The starting design is a nanobody raised in the computer against thioredoxin domain-containing protein 17, and it sits across the C-terminal end of that target.

Target: MASCEEVSVSGYAEFTSAVRRLQGREIFALFSGSKDAGGESWCPDCVAAEPVVRSALNTLPEGAVFIYCQVGDRAYWKNKDNEFRKQLQLTAVPTLLKYGSPQKLVEEECLKPELVSMLFSED

Starting design: EVQLVESGGGVVQPGGSLRLSCVASRIDFSLAFFAWYRQTPGNQRDWLATITARSRQFYADSVKGRFTVSRDNAKNTVYLQMNSLRPEDTALYYCRDNGGNYWGQGTLVTVSS

A model of the two together, with the target as the first chain:
């Protein structure tokens, strides 16, 4: 199996820079509440979703890129005017999506391996 | 903005059947994924089923074999066929587009003798 290219970013500016560098590639992104100094996300569902999503990365299309994006701390995320909510129309974390497509998985859906694999392979 | 209107709920005895409908508007229906959720008082919504734009179906273990999700793109409608209903299926049922943030008022299903 080919290994998946992964890019880790934190915050909206880094996310948009990564997407611009990767123009032309199929991009899949997991948006997660940021990890604190102890290394754990403030978002329990995000903690639970990350291993599920990572175990499905081998189902990505050849040449695709996976972006792991920490959206910010809890206060930033709760601000309804944050850049992720305004610009990407995100409503929840975790969110898993294909960039440029309207389809996304949110919250508990990101914990279902068959749904994650479906998103990675759905035409 | 997207609008989703659920209907078809009601009172039914254990072992009975109901078909729920969800009519969607202001959405590119043929390209969207839809999900059904349910909620009991004091609890979070539970995911039940998802149907993709290509009509692939996915189910939570608690309803697999008893519930069937389907869609009719000509009517912009998603269905949930519920068979072999049990008292624990009593809940408010919601449909949802593709991870969207809209939750309608739902349709109430009561399973009791």
């Amino acid at each position: 199996m080919a290994s998946c290219e992964e890019v880790s970013v934190s915050g909206y500016a880094e996310f948009t820079s990564a997407v611009r560098r990767l123009q032309g590639r199929e991009i899949f992104a997991l948006f997660s509440g940021s990890k604190d100094a102890g290394g754990e996300s403030w978002c329990p569902d995000c903690v639970a979703a990350e291993p599920v999503v990572r175990s499905a990365l081998n189902t990505l299309p050849e040449g695709a890129v996976f972006i792991y994006c920490q959206v910010g701390d809890r206060a930033y995320w709760k601000n309804k005017d944050n850049e992720f909510r305004k610009q990407l129309q995100l409503t929840a974390v975790p969110t898993l999506l294909k960039y440029g497509s309207p389809q996304k998985l949110v919250e508990e859906e990101c914990l279902k391996p068959e749904l994650v694999s479906m998103l990675f392979s759905e035409d | 903005e997207v609008q989703l209107v659920e209907s078809g709920g009601g009172v039914v005895q254990p072992g009975g059947s109901l078909r729920l409908s969800c009519v969607a508007s202001r959405i590119d229906f043929s390209l969207a994924f839809f999900a059904w959720y349910r909620q009991t008082p004091g609890n979070q919504r539970d995911w039940l089923a998802t149907i993709t734009a290509r009509s692939r179906q996915f189910y939570a273990d608690s309803v697999k074999g008893r519930f069937t999700v389907s869609r009719d793109n000509a009517k912009n409608t998603v269905y949930l066929q519920m068979n072999s209903l049990r008292p624990e299926d009593t809940a408010l049922y919601y449909c949802r587009d593709n991870g969207g943030n809209y939750w309608g008022q739902g349709t109430l299903v009561t399973v009791s003798s």

Residues are numbered sequentially along each chain, not by an antibody scheme. All structures, and all verdicts on whether a change helps, harms or preserves binding, are computed rather than measured.

The binder's Trp47, Thr52 and Phe58 cover a helical stretch of the target that includes Leu115 and Met118, with Phe33 bridging from Met118 to Gln103. In CDR2, Arg54 and Arg56 form salt bridges with target Glu122. Framework Tyr37 hydrogen-bonds to target Glu109, while framework Asp46 lies near the like-charged target Glu108. From CDR3, Asn98 hydrogen-bonds to the backbone of target Lys104. Each design is built on, and compared with, the best so far, called the template.

## Design 1: F33Y, G99D

Phe33 lies against target Gln103, Met118 and Glu122, and Gly99 grazes target Lys104. With both substitutions, affinity will probably fall sharply. No reliable binding arrangement emerges, so the cause is uncertain, though burying a new hydroxyl or carboxylate could be costly.

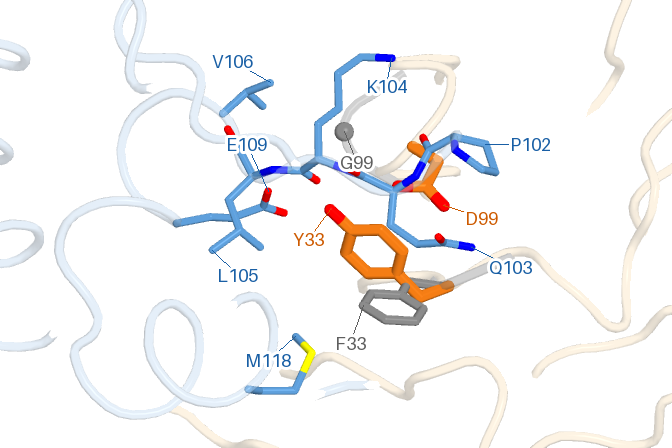
F33Y and G99D overlaid on the template's pose near target Gln103, Lys104 and Met118, with old side chains gray, new ones orange and target residues blue. Throughout, dashed lines are the polar contacts of just the one model drawn; the text goes by what most predictions agree on, which may be fewer bonds.

## Design 2: R54K, R56P

Both arginines pair with target Glu122. For this variant, we'd expect much weaker binding than the template's. The model cannot place it with confidence. Lysine keeps the charge but proline loses it and constrains the backbone, which may dismantle the grip on Glu122.

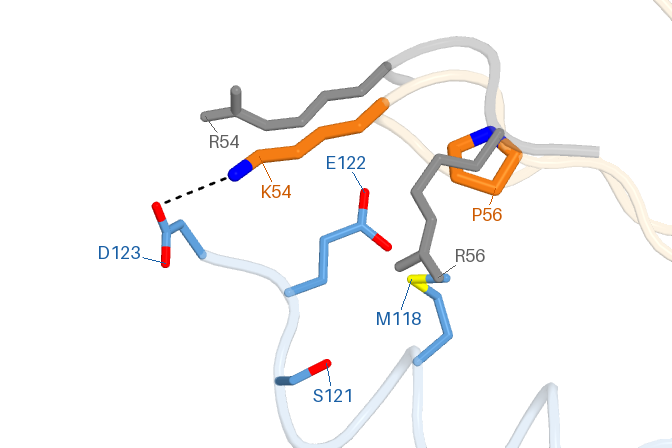
R54K and R56P beside target Ser121, Glu122 and Asp123.

## Design 3: R56N, N101Q

Arg56 forms a salt bridge with target Glu122, and Asn101 rests on target Thr91. Binding is expected to drop steeply relative to the template. Again the pose is unresolved. Losing Arg56 is common to this design and the last, making it the likelier cause.

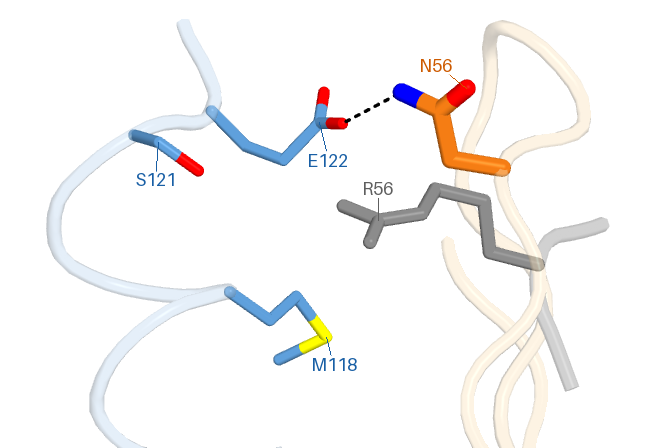
R56N near target Met118, Ser121 and Glu122.

## Design 4: A53P, N101S

Ala53 has no lasting target contact, while Asn101 leans on target Thr91. Predicted binding deteriorates versus the template. Pro53 makes no stable contact either, and Ser101 only brushes Thr91. These small differences do not clearly explain the loss.

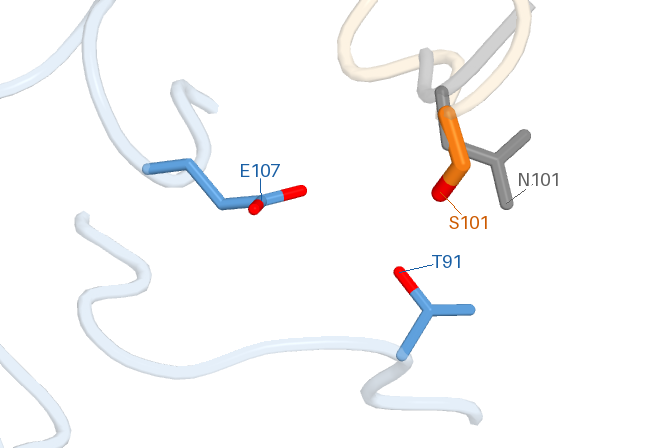
N101S near target Thr91 and Glu107, with the old binder overlaid on the new pose.

## Design 5: F33I, T52S, G99A

Phe33 and Thr52 both touch target Met118, with Phe33 also reaching Gln103 and Glu122; Gly99 skims target Lys104. Modelled binding is greatly improved, and all three substitutions enter the template.

Ile33 keeps Gln103 and Met118 but leaves Glu122, which now accepts a hydrogen bond from Ser52. Ala99 forms a backbone hydrogen bond with Lys104, and both it and binder Leu31 meet target Pro102. Smaller side chains at 33 and 52 may let the binder seat more closely, although the three contributions cannot be separated.

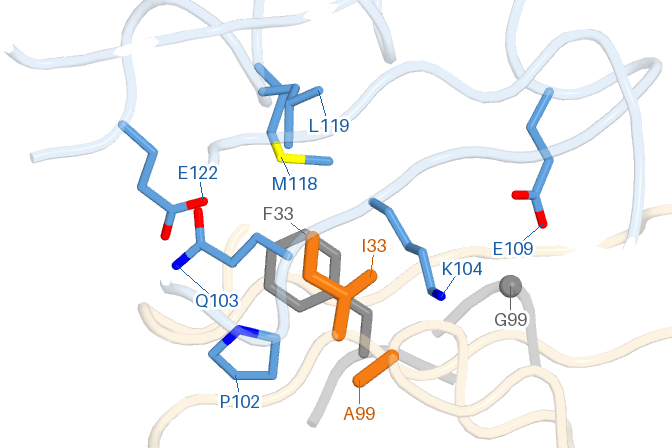
F33I and G99A among target Pro102, Gln103, Lys104 and Met118.

## Design 6: S52T, R56E

Ser52 hydrogen-bonds to target Glu122, and both it and Arg56 contact target Met118. I read the prediction as a heavy loss for binding. No dependable pose is found. Glu56 would bring negative charge toward Glu122, and threonine's extra methyl may add crowding.

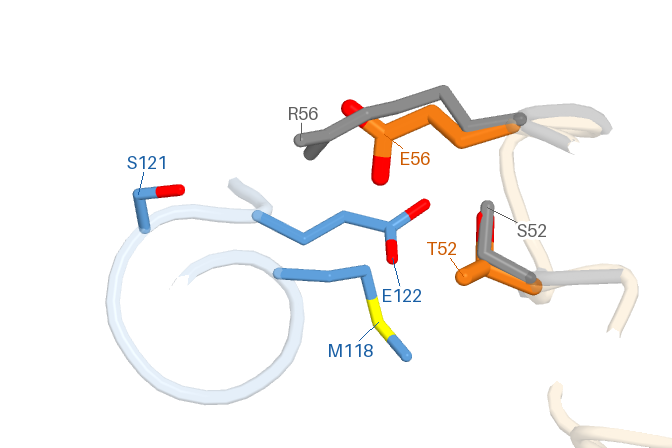
R56E and S52T overlaid on the template's pose near target Met118, Ser121 and Glu122.

## Design 7: A53P, N101G

Ala53 now grazes target Gln103 and Glu122, while Asn101 touches and hydrogen-bonds to target Thr91. With these substitutions, affinity will probably increase, and this becomes the template.

Pro53 settles against Gln103 and Glu122, and Gly101 all but releases Thr91. Binder Trp47 and Asn98 gain packing against target Glu108 and Lys104, respectively. Proline made no such contacts in Design 4, so its value may depend on the seating established in Design 5.

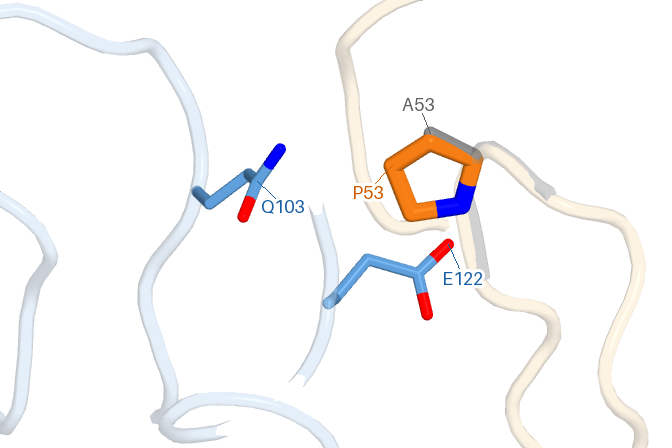
A53P beside target Gln103 and Glu122.

## Design 8: I33F, S52T

Ile33 contacts target Gln103 and Met118, and Ser52 contacts target Met118 and Glu122. Both revert to their starting identities, and we'd expect far weaker binding than the template's. The complex can no longer be modelled confidently. The starting design accommodated this pair, so the added bulk probably conflicts with the newer fit.

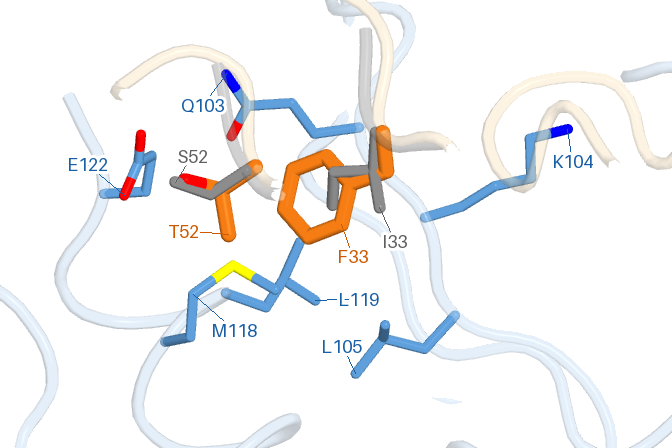
I33F and S52T overlaid on the template's pose near target Gln103, Met118 and Glu122.

## Design 9: Y59G, R96K, N98Y

Tyr59 makes no regular target contact. Arg96 touches target Val106 and pairs with Glu107, while Asn98 hydrogen-bonds to target Glu109 and the Lys104 backbone. Binding is expected to decrease greatly, and no trustworthy pose remains. Tyrosine may be unable to reproduce asparagine's compact bonding, and Gly59 could loosen CDR2.

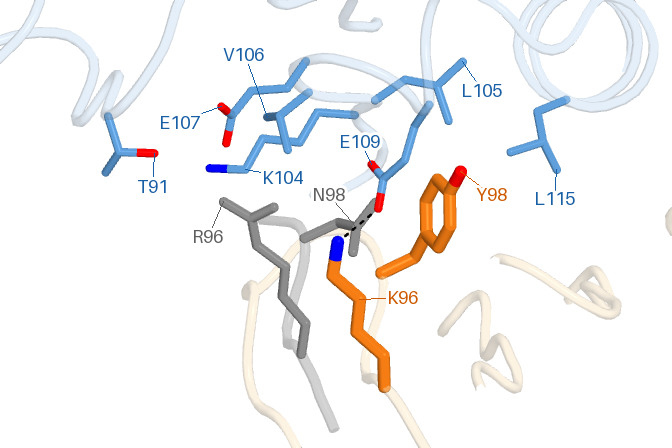
N98Y and R96K near target Lys104, Val106, Glu107 and Glu109.

## Design 10: L31Y, T50L, P53R

Leu31 rests on target Pro102, Thr50 on target Leu115, and Pro53 on target Gln103 and Glu122. Computed binding worsens versus the template.

Tyr31 and Leu50 keep their partners, but Arg53 turns to target Asp123, touching it and hydrogen-bonding to its backbone. Binder Arg54 loses its backbone hydrogen bond to Glu122, while Arg56 and Asn98 lose packing against target Met118 and Lys104. The new contact apparently does not make up for this loosening.

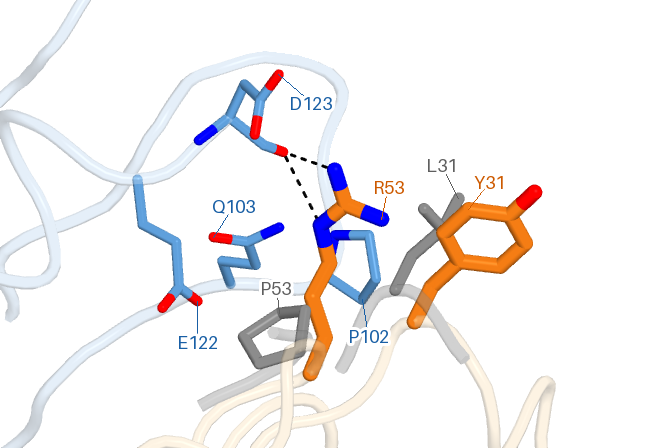
P53R and L31Y near target Pro102, Gln103, Glu122 and Asp123.

## Design 11: L31K, A32I

Leu31 sits against target Pro102, which Ala32 scarcely reaches. Predicted binding is improved, and both substitutions are carried forward.

Ile32 takes over Pro102 as Lys31 withdraws to a glancing contact. Binder Arg54 gains a salt bridge with target Asp123, though Asn98 loses its packing against target Lys104. A branched hydrocarbon is a plausible match for proline's nonpolar ring.

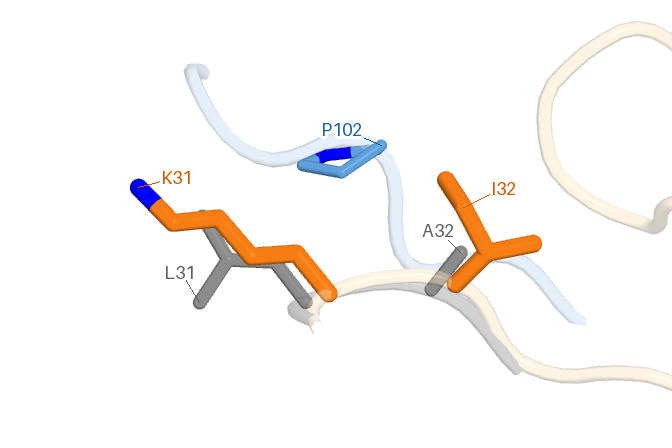
L31K and A32I beside target Pro102.

## Design 12: I32S, F58W

Ile32 covers target Pro102, and Phe58 spans target Glu114, Leu115 and Met118. To my eye, the model shows a major loss for binding.

Ser32 hardly reaches Pro102. Trp58 keeps all three partners, but nearby Arg56 loses its contact with Met118 and its hydrogen bond to target Ser121. Lost nonpolar cover and crowding by the larger ring could both contribute.

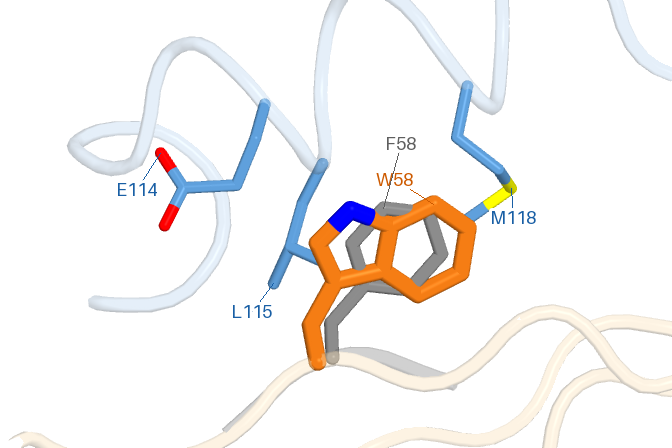
F58W against target Glu114, Leu115 and Met118.

## Design 13: F58N, R96K

Phe58 lies along target Glu114, Leu115 and Met118, and Arg96 pairs with target Glu107. After these substitutions, affinity will probably decrease.

Asn58 falls short of Met118, Lys96 switches its salt bridge to target Glu109, and binder Trp47 loses its packing against target Glu108. A small amide is probably poor cover for this largely hydrophobic helix face.

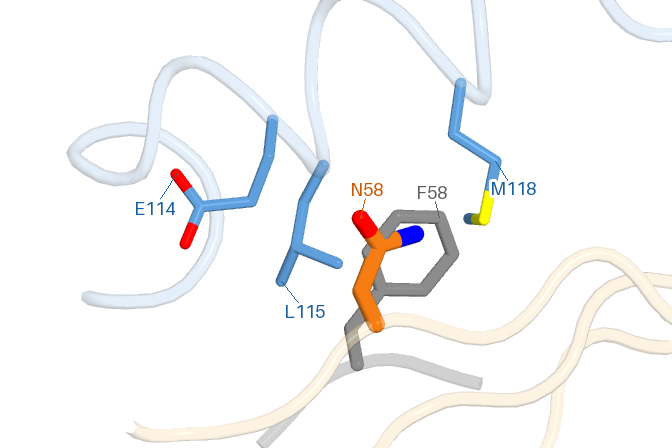
F58N against target Glu114, Leu115 and Met118.

## Design 14: I32F, A99Y

Ile32 and Ala99 both contact target Pro102, and Ala99 makes a backbone hydrogen bond with target Lys104. We'd expect binding on par with the template's, which stays in place.

Phe32 still covers Pro102. Tyr99 trades its former contacts for packing against Lys104, and binder Asn98 picks up target Val106. This edge of the interface seems to have room for aromatic rings.

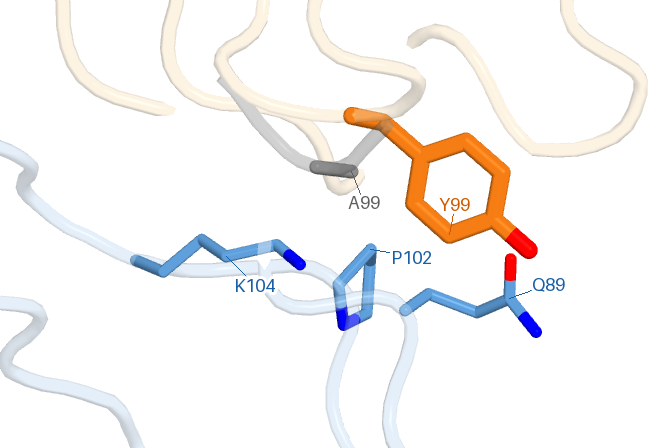
A99Y near target Gln89, Pro102 and Lys104.

## Design 15: R96K, G100Y

Arg96 forms a salt bridge with target Glu107, and Gly100 grazes target Thr91. Binding is expected to stay level, so the template is unchanged.

Lys96 again pairs with target Glu109, while Tyr100 adds no real contact. Either salt bridge seems adequate, which points to F58N as the problem in Design 13 and away from R96K in Design 9.

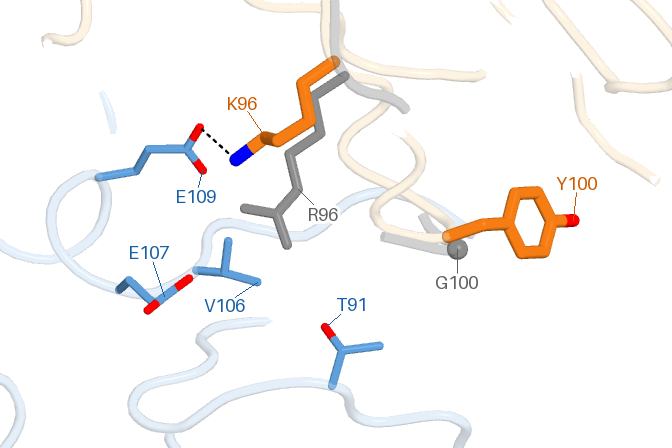
R96K and G100Y near target Thr91, Glu107 and Glu109.

## Design 16: I32N, N98I

Ile32 lies on target Pro102, and Asn98 hydrogen-bonds to target Glu109 and the Lys104 backbone. Predicted binding deteriorates badly.

Asn32 nearly loses Pro102, and Ile98 touches target Leu105 and Glu109 without either hydrogen bond. Binder Arg96 shifts from target Glu107 to Glu109, while Trp47 and Arg56 lose packing against target Glu108 and Met118. Both sites appear mismatched, with a polar group facing a nonpolar ring and a hydrocarbon facing polar partners.

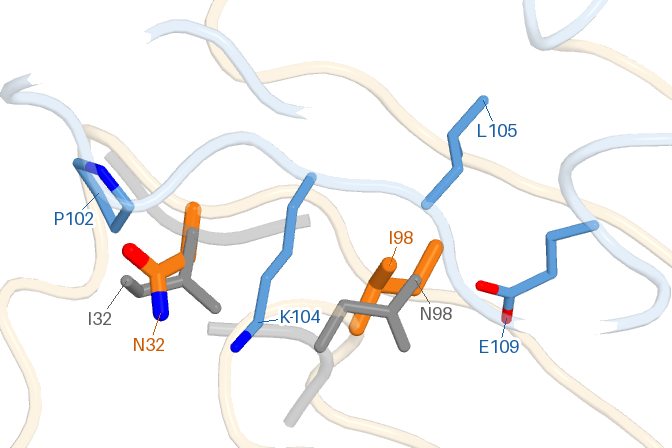
N98I and I32N near target Pro102, Lys104, Leu105 and Glu109.

## Design 17: K31L, A99G

Lys31 skims target Pro102 and Gln103, while Ala99 touches Pro102 and bonds to target Lys104 through the backbone. Modelled binding is preserved, and the template stands.

Leu31 regains Pro102 as Gly99 gives it up, and the backbone bond survives. Unless the two effects cancel, this suggests that Ile32 supplied most of the gain in Design 11.

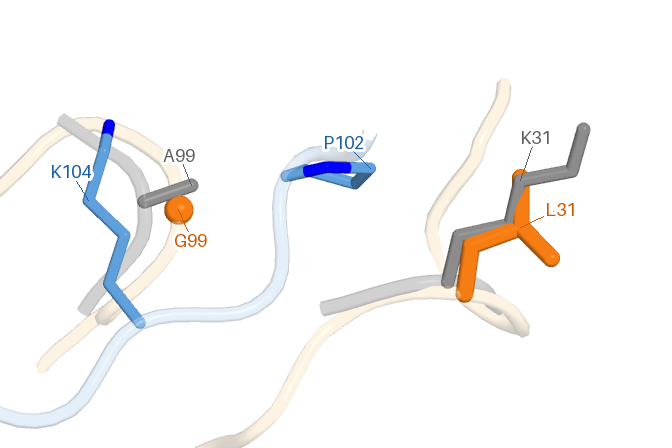
A99G and K31L near target Pro102 and Lys104.

## Design 18: I33M, A99G

Ile33 fits against target Gln103 and Met118, and Ala99 contacts target Pro102 and Lys104. I take this to be a predicted loss for binding.

Met33 keeps both partners and Gly99 keeps only its backbone bond. Binder Pro53 loses target Glu122, and Arg56 loses its hydrogen bond to target Ser121. The longer methionine may displace CDR2, although Gly99 could also cost more without Leu31 to compensate.

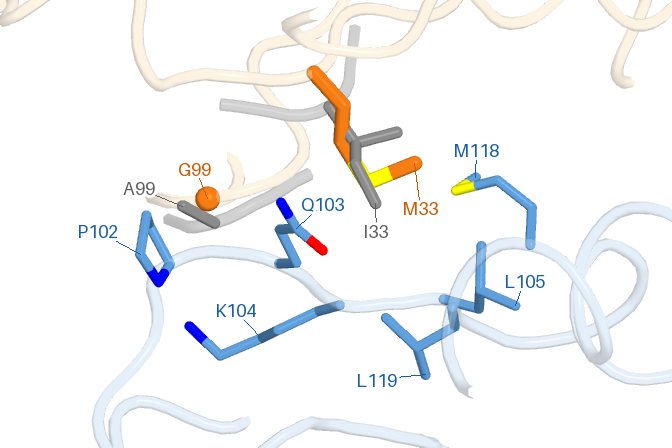
I33M and A99G near target Pro102, Gln103, Lys104 and Met118.

## Design 19: I33G, N98T, G100T

Ile33 contacts target Gln103 and Met118, Asn98 bonds to target Lys104 and Glu109, and Gly100 brushes target Thr91. With all three substitutions, affinity will probably fall a long way.

Gly33 and Thr100 make no lasting contact, Thr98 has only a backbone-to-backbone bond with Lys104, and binder Arg56 loses its packing against Met118. A cavity at 33 and the missing Glu109 bond are both plausible causes.

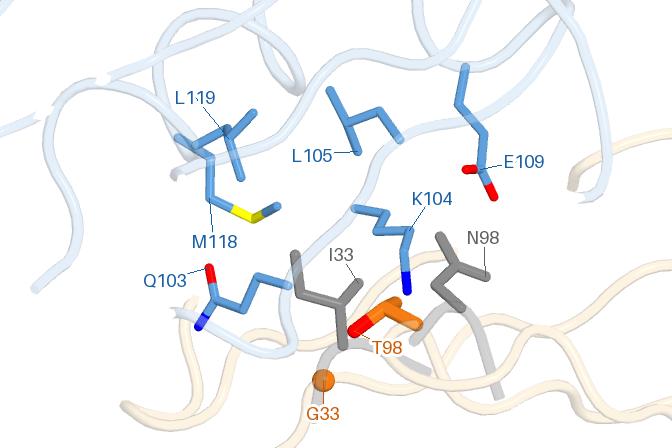
N98T and I33G near target Gln103, Lys104, Glu109 and Met118.

## What the target wants

The best design is Design 11, which carries L31K, A32I, F33I, T52S, A53P, G99A and N101G. Its modelled interface is confident, and its predicted binding is far better than the starting design's.

Final design: EVQLVESGGGVVQPGGSLRLSCVASRIDFSKIIFAWYRQTPGNQRDWLATISPRSRQFYADSVKGRFTVSRDNAKNTVYLQMNSLRPEDTALYYCRDNAGGYWGQGTLVTVSS

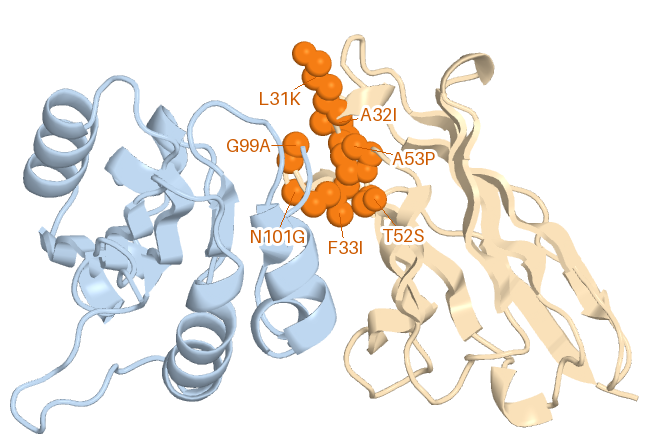
The final complex, with the target pale blue, the binder pale orange and side chains that differ from the start as orange spheres.

The predictions favor closely fitted cover for target Leu115 and Met118, supplied by binder Ile33, Trp47, Thr50, Ser52 and Phe58. Isoleucine looks best at 33, serine at 52 and phenylalanine at 58. Target Pro102 appears to want a sizeable hydrophobic residue at binder position 32, either isoleucine or phenylalanine.

Around that core, they favor Arg54 and Arg56 facing the target's acidic Glu122 and Asp123, supported by Pro53 and the Ser52 hydroxyl. Binder Asn98 bridges target Lys104 and Glu109, the latter also held by binder Tyr37, and position 96 seems content with arginine or lysine. Binder positions 31, 99 and 100 allow some variety, and contact with target Thr91 looks dispensable.

Most substitutions were tested in combination, so individual blame remains tentative. Even so, the predictions argue against replacing Arg56 or Asn98, putting a small polar residue at 32, or making the side chains at 33 and 58 much larger or smaller.